Designing a minibinder against peptidyl-tRNA hydrolase

Target, peptidyl-tRNA hydrolase: MGKIVEYILVNKELNMGVGKIAGQVAHVQTVIDNKIFELDDKIYFLSEEILDEDIMDTRFAKEKELINNYYDWFHTGPQTKIILRAKEKDLLKAIDMGAIYIIDKGLTEIPPGSLTAVGFFPQPKDNLVDFTKKFQLL

Starting binder: PRERFNFSKDQFDKTVAFIKSQGVPEVVMPEYKQEGDSYIVEFNLSNIGELSDEDFDALAGIYYGIYKFAKRNFGNNFSVRRVED

Co-folded model of the target and the binder:
Amino acid sequence: MGKIVEYILVNKELNMGVGKIAGQVAHVQTVIDNKIFELDDKIYFLSEEILDEDIMDTRFAKEKELINNYYDWFHTGPQTKIILRAKEKDLLKAIDMGAIYIIDKGLTEIPPGSLTAVGFFPQPKDNLVDFTKKFQLL
Amino acid sequence: PRERFNFSKDQFDKTVAFIKSQGVPEVVMPEYKQEGDSYIVEFNLSNIGELSDEDFDALAGIYYGIYKFAKRNFGNNFSVRRVED
């Protein structure tokens, strides 16, 4: 019965100003939302075409849980986001754990192709707290 | 059961190019057929429960990918039909 939260990690090694950070966090949210909407659409389409409910339930169990967590987070609470600062090494670890990532193409404060932020899909806080507890709030 | 996308020649050519761009594993590649002026991309779903998780994910991905591609590029001017074995 854990609270559903969204963790976002920002690369503290890149010396981004507050405006750039805000933009990257917004970009993370855009990508998360878009991936959920596409995944939900995909499963709906396939459920209409593959006429075997047991296969659909078994093969997409994790994805359905992800979608359910997202909409629970979106509709039933304040859409809690926890923004943390972490080194690039830990952002790479987060990606291995299933986080989505943002590569900046900008030419302003940071080198092109920098890994600026990663975000976990909304999920029970307890799923990630052992990893995230070591990072400071932004 | 089999699932068929029915295309015109032009739609078919564009869809085949899309499929080739996706790097689809051979084990889940659709079949191509022609029936008169209709060009068909067909998936065999008869053994879907026997696929590995990796192969099932690839099949689901390309099948949905073709639908999205066709819908985006051709609107409602194509059809998808289920054919029983």
């Amino acid at each position: 019965m854990g609270k559903i939260v969204e963790y976002i990690l920002v690369n503290k090694e890149l010396n981004m100003g507050v405006g750039k950070i805000a933009g990257q966090v917004a970009h993370v949210q855009t990508v998360i939302d878009n991936k959920i909407f596409e995944l939900d659409d995909k499963i709906y389409f396939l459920s209409e075409e593959i006429l075997d409910e047991d296969i659909m339930d078994t093969r997409f169990a994790k994805e359905k849980e992800l979608i359910n967590n997202y909409y629970d987070w979106f509709h039933t609470g304040p859409q809690t986001k926890i923004i943390l600062r972490a080194k690039e090494k830990d952002l790479l670890k987060a990606i291995d754990m299933g986080a989505i990532y943002i590569i900046d193409k900008g030419l302003t404060e940071i080198p092109p192709g920098s890994l600026t932020a990663v975000g976990f899909f909304p999920q029970p806080k307890d799923n990630l707290v052992d990893f995230t507890k070591k990072f400071q709030l932004l | 059961p089999r699932e068929r996308f029915n295309f015109s020649k032009d739609q078919f050519d564009k869809t085949v190019a899309f499929i080739k761009s996706q790097g689809v594993p051979e084990v889940v590649m659709p079949e191509y057929k022609q029936e008169g002026d209709s060009y068909i991309v067909e998936f065999n779903l008869s053994n879907i429960g026997e696929l590995s998780d990796e192969d099932f994910d690839a099949l689901a991905g390309i099948y949905y990918g073709i639908y999205k591609f066709a819908k985006r590029n051709f609107g409602n001017n194509f059809s998808v039909r289920r054919v029983e074995d």

All structures and binding effects described here are computed predictions, not measurements.

1. Q: Would L51D with S52N tighten or loosen the grip on the target? A: Loosen it greatly, the prediction says. In the parent sequence, binder loop residues Leu51 and Ser52 make backbone hydrogen bonds to target Arg59. The variant has no reliable bound arrangement, perhaps because the loop changes shape.

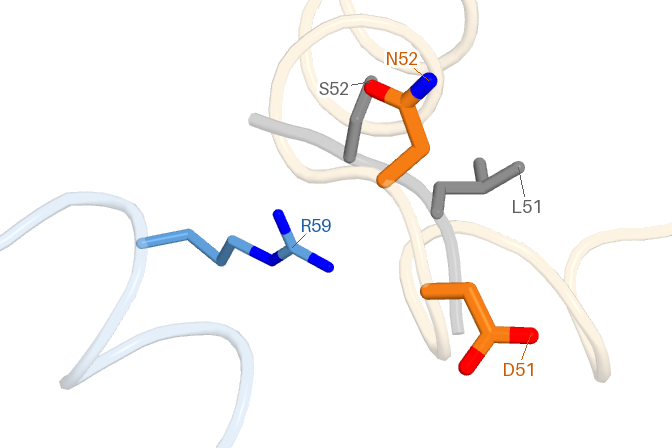
L51D and S52N overlaid on the parent's pose near target Arg59, with old side chains gray, new ones orange and target residues blue. In every panel, a dashed line is a polar contact in that particular model; some don't hold up in repeat predictions, and the text doesn't count them.

2. Q: Rate S52Q with F56I: helps, hurts, or neutral? A: Hurts badly, as modelled. Binder Ser52 bonds to target Arg59, while Phe56, on the binder's second helix, nestles against target Ile55, Arg59 and Phe60. No convincing complex emerges. Isoleucine may underfill the ring's space, though either mutation could be responsible.

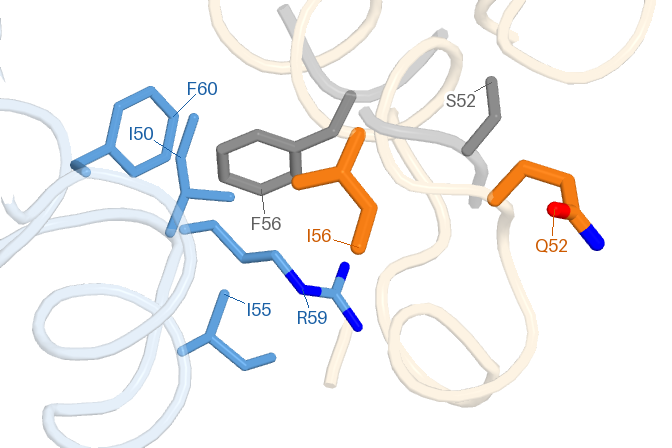
S52Q and F56I beside target Ile50, Ile55, Arg59 and Phe60.

3. Q: Does G49R compromise binding? A: It doesn't; it strengthens predicted binding, and this variant becomes the parent sequence. Binder Gly49 only grazes target Ile55 and Arg59. Arginine reaches from the loop to form salt bridges with target Asp52 and Asp54, rests against Ile55 and makes a backbone hydrogen bond to Arg59. Binder Arg82 also gains a hydrogen bond to the backbone of target Ile50. Matching the acidic patch with a positive charge probably explains the gain.

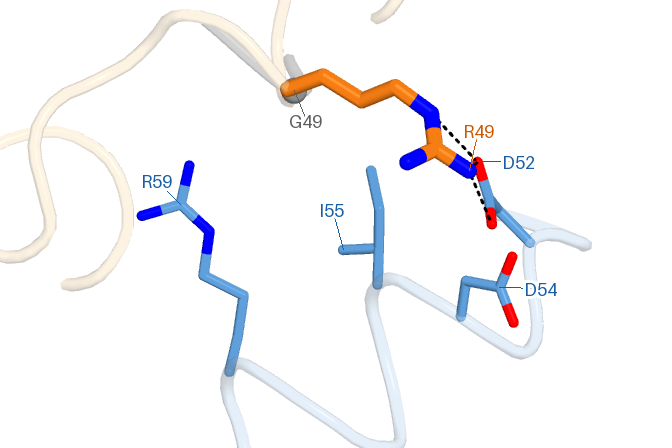
G49R beside target Asp52, Asp54, Ile55 and Arg59.

4. Q: Would R49L with F56Y tighten or loosen the grip? A: A sharp loosening is predicted, with no dependable placement on the target. Leucine cannot make binder Arg49's salt bridges, and tyrosine brings a hydroxyl into the largely hydrophobic surroundings of binder Phe56. Either could be costly.

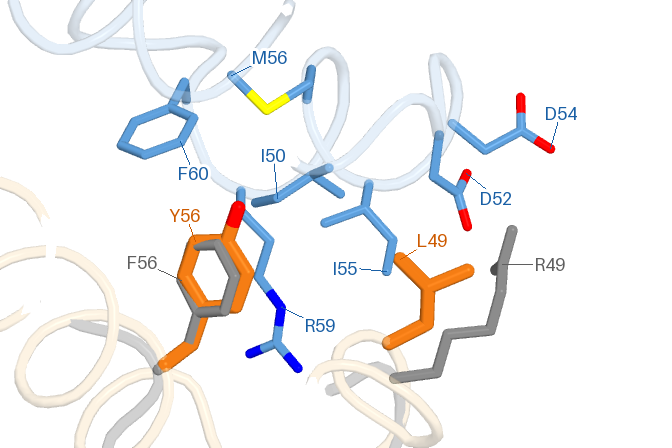
R49L and F56Y overlaid on the parent's pose near target Asp52, Asp54, Ile55 and Phe60.

5. Q: Rate Y67G with K68E: helps, hurts, or neutral? A: Hurts severely in the prediction, leaving the docking uncertain. Binder Tyr67 lies against target Phe45, while binder Lys68 only brushes target Asp41. Glycine removes the ring and may destabilize the helix, and glutamate may repel that aspartate.

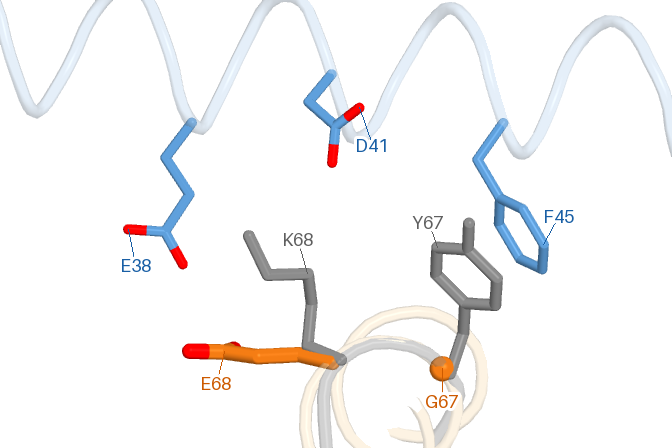
Y67G and K68E overlaid on the parent's pose near target Glu38, Asp41 and Phe45.

6. Q: Does I48F with G61E compromise binding? A: Yes, predicted binding is heavily compromised. Binder Ile48 sits against target Ile50 and Ile55 and makes a backbone hydrogen bond to Arg59; binder Gly61 hardly reaches target Lys42. Phenylalanine might crowd the loop, but without a trustworthy complex the cause stays open.

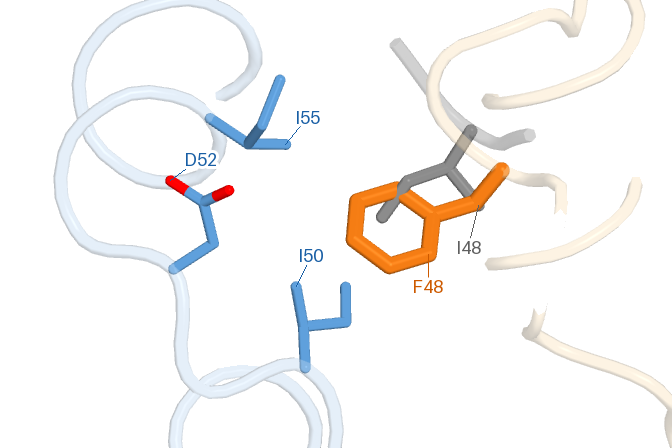
I48F beside target Ile50, Asp52 and Ile55.

7. Q: Would L45M with F56D tighten or loosen the grip? A: Loosen it drastically, as computed, with no clear binding mode. Binder Leu45 only skims target Glu49 and Ile50, so the likelier cause is replacing the well-packed binder Phe56 with a small, charged side chain.

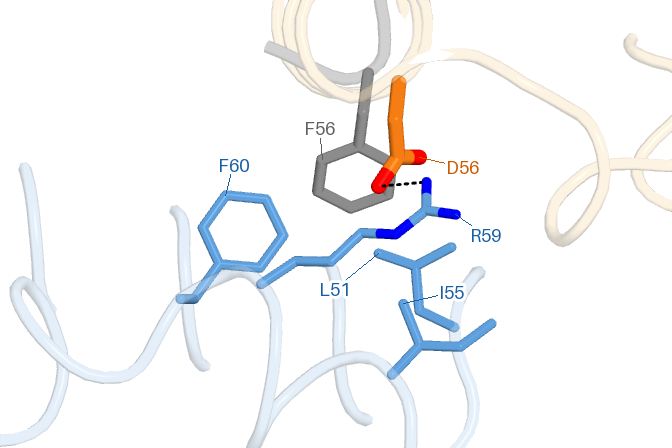
F56D beside target Leu51, Ile55, Arg59 and Phe60.

8. Q: Rate R49N with F56D: helps, hurts, or neutral? A: Hurts greatly, and no credible complex is predicted. The binder gives up both the charge that pairs with target Asp52 and Asp54 and the ring that covers target Ile55 and Phe60. Burying aspartate there is probably unfavorable.

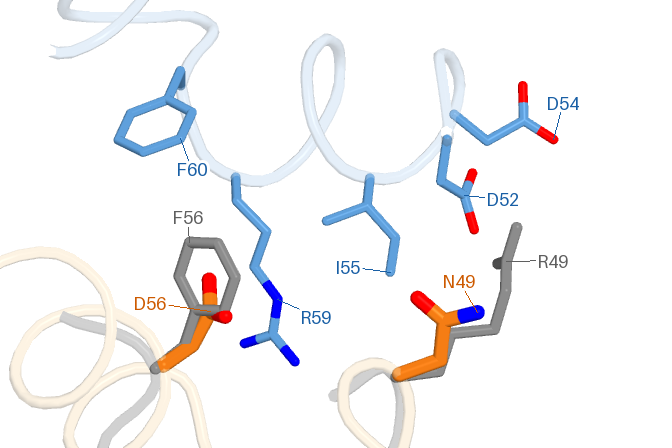
R49N and F56D overlaid on the parent's pose near target Asp52, Asp54, Ile55 and Phe60.

9. Q: Does E3G with G61D compromise binding? A: No, modelled binding improves, and both mutations enter the parent sequence. Glycine removes binder Glu3, on the first strand, from beside the like-charged target Glu49. Binder Asp61 forms a salt bridge with target Lys42, which glycine scarcely reached. Both changes plausibly improve the charge match, but neither is tested alone. Other contacts shift too: binder Val80 meets target Phe45, while binder Tyr63 trades its hydrogen bond to target Glu49 for packing against target Ile50.

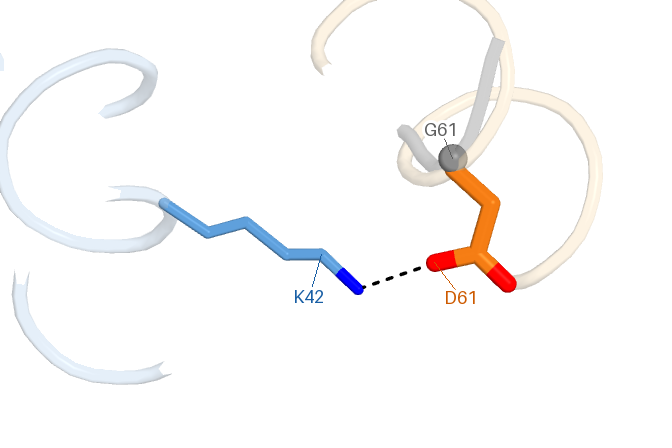
G61D beside target Lys42.

10. Q: Would A60Q with Y64F tighten or loosen the grip? A: Loosen it greatly, by prediction. Binder Ala60 makes only glancing contact, whereas glutamine hydrogen-bonds to target Lys42 and presses against it and Phe60. Binder Phe64 keeps tyrosine's packing against target Asp41, Lys42 and Phe45 but loses the hydrogen bond to Asp41. That loss, or crowding by glutamine, may outweigh the added contacts.

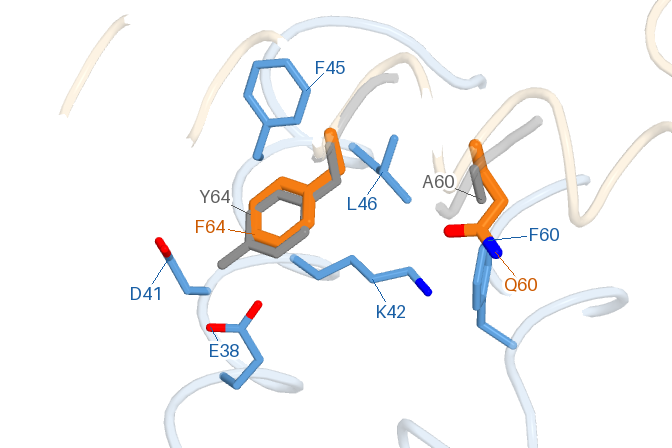
A60Q and Y64F beside target Asp41, Lys42, Phe45 and Phe60.

11. Q: Rate L51Y: helps, hurts, or neutral? A: Neutral, as modelled, so the parent sequence stays. Binder residue 51 keeps its backbone hydrogen bond to target Arg59, and the larger side chain appears to add nothing.

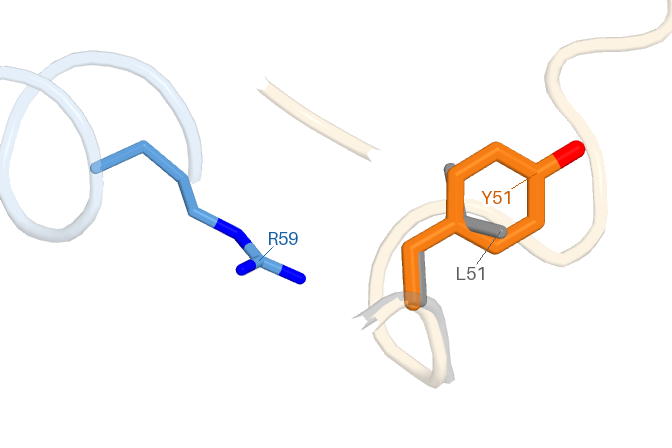
L51Y beside target Arg59.

12. Q: Does Y67F with R82Y compromise binding? A: Yes, weaker binding is expected. Binder Phe67 still meets target Phe45, although binder Val80 no longer does. On the binder's fourth strand, Arg82 touches target Glu49, hydrogen-bonds to the Ile50 backbone and pairs with Asp52; tyrosine exchanges these for contact with target Leu51. The lost polar interactions are the likelier cause.

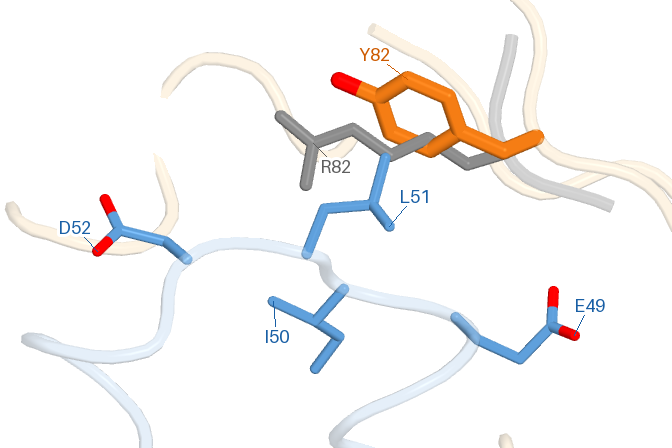
R82Y beside target Glu49, Ile50, Leu51 and Asp52.

13. Q: Would A17D tighten or loosen the grip? A: Neither, likely: predicted binding is about the same, and the mutation is not kept. Position 17, on the binder's first helix, makes no lasting target contact with either side chain.

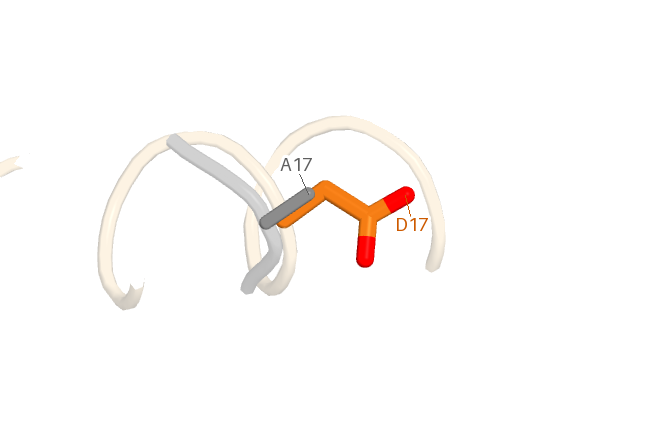
A17D, with no target residue near enough to draw.

14. Q: Rate I48V with Y67K: helps, hurts, or neutral? A: Neutral in the prediction, and neither is retained. Binder Val48 preserves the contact with target Ile55 and the backbone hydrogen bond to Arg59. Binder Lys67 still lies along target Phe45 and adds a salt bridge to Asp41, without evident net benefit.

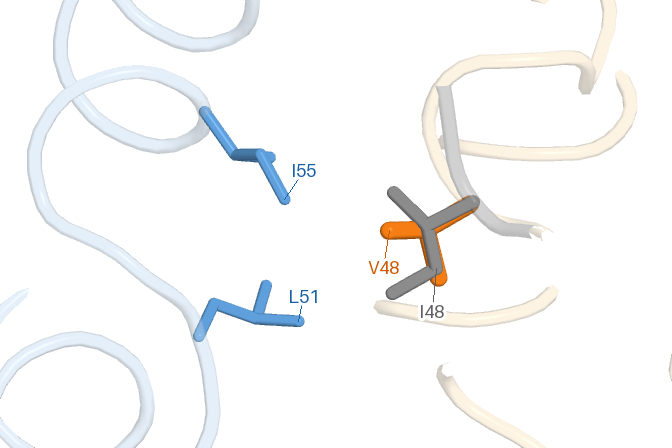
I48V beside target Leu51 and Ile55.

15. Q: Does L51Y with Y63L compromise binding? A: It doesn't; computed binding strengthens, making this the parent sequence. Binder Tyr51 keeps the backbone bond to target Arg59. Binder position 63 moves from target Phe45 and Ile50 to Leu46. Binder Leu45 now meets target Ile50, and binder Arg82 swaps packing against target Glu49 for a hydrogen bond between their backbones. Since L51Y alone is neutral, Y63L probably drives the gain, perhaps because a smaller hydrophobic group lets the surfaces settle together.

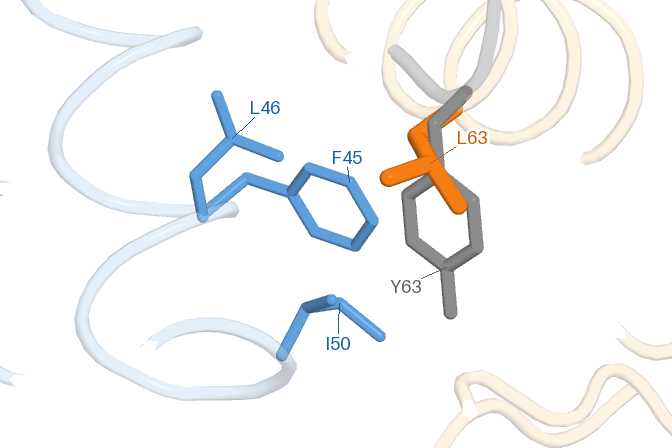
Y63L beside target Phe45, Leu46 and Ile50.

16. Q: Would D53E with L63M tighten or loosen the grip? A: Neither, as predicted, so the parent sequence stands. Binder Glu53 maintains aspartate's salt bridge with target Arg59. Binder Met63 still touches target Leu46 and also reaches Ile50. Each preserves its position's chemistry, which may explain the tolerance.

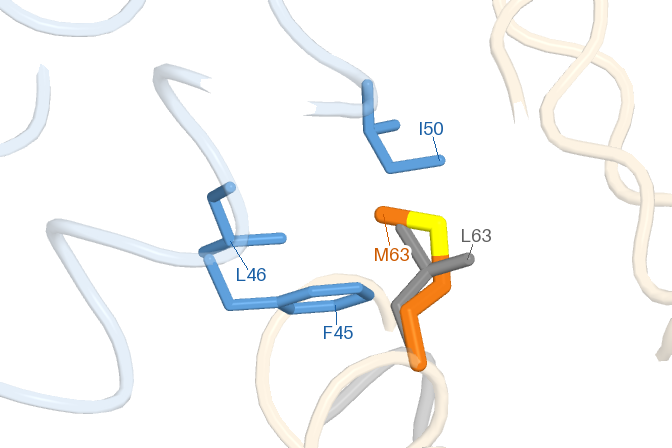
L63M beside target Phe45, Leu46 and Ile50.

17. Q: Rate L63M with Y67H: helps, hurts, or neutral? A: Neutral by computation, and neither carries forward. Binder Met63 again spans target Leu46 and Ile50, while binder His67 takes tyrosine's place against target Phe45. That contact seems to accept varied side chains.

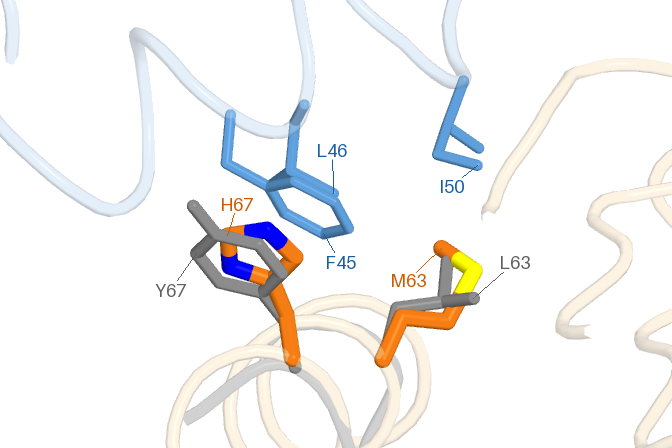
L63M and Y67H beside target Phe45, Leu46 and Ile50.

18. Q: Does Y51D with R82Y compromise binding? A: Yes, predicted binding weakens. Binder Asp51 retains the backbone bond to target Arg59. Binder Tyr82 keeps the backbone bond to target Glu49 but loses arginine's contacts with Ile50 and its salt bridge to Asp52. As in variant 12, this points to R82Y, though it is never tested alone.

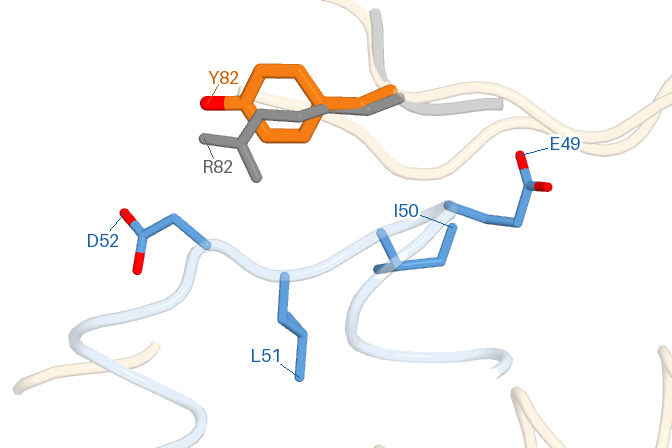
R82Y beside target Glu49, Ile50, Leu51 and Asp52.

The best design is variant 15, which carries E3G, G49R, L51Y, G61D and Y63L and is predicted to bind far better than the start, with a confidently modelled interface.

Final binder: PRGRFNFSKDQFDKTVAFIKSQGVPEVVMPEYKQEGDSYIVEFNLSNIREYSDEDFDALADILYGIYKFAKRNFGNNFSVRRVED

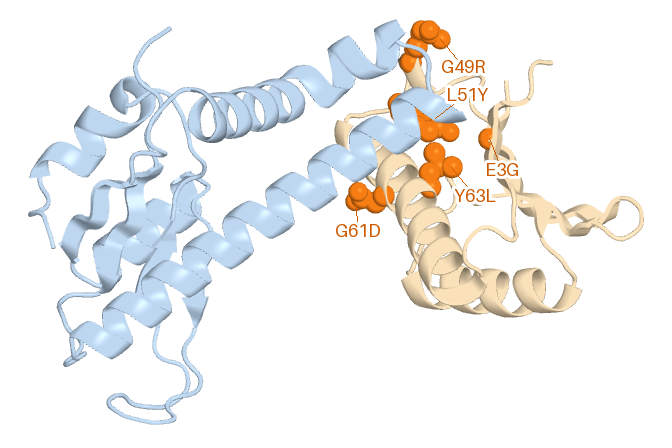
The final complex, with the target pale blue, the binder pale orange and side chains that differ from the start as orange spheres.

The predictions favor a binder whose second helix covers the target's hydrophobic surface: Phe56 against target Leu51, Ile55 and Phe60, leucine or methionine at position 63 against target Leu46, and Tyr64 against target Phe45 with a hydrogen bond to Asp41. Around this core they favor complementary charges, with binder Arg49 and Arg82 facing the target's Asp52 and Asp54 patch, binder Asp61 facing target Lys42, and an acidic binder residue 53 facing target Arg59. The binder's loop also holds that arginine through backbone hydrogen bonds.

Binder position 48 appears to accept isoleucine or valine, position 51 leucine or tyrosine, and position 67 tyrosine, histidine or lysine. The predictions argue against replacing binder Phe56, Arg49 or Arg82, and suggest caution with bulk at binder positions 48 and 60, glycine at 67, loss of the Tyr64 hydroxyl, or an acidic side chain beside target Glu49. These warnings all rest on paired mutations, so each remains an inference.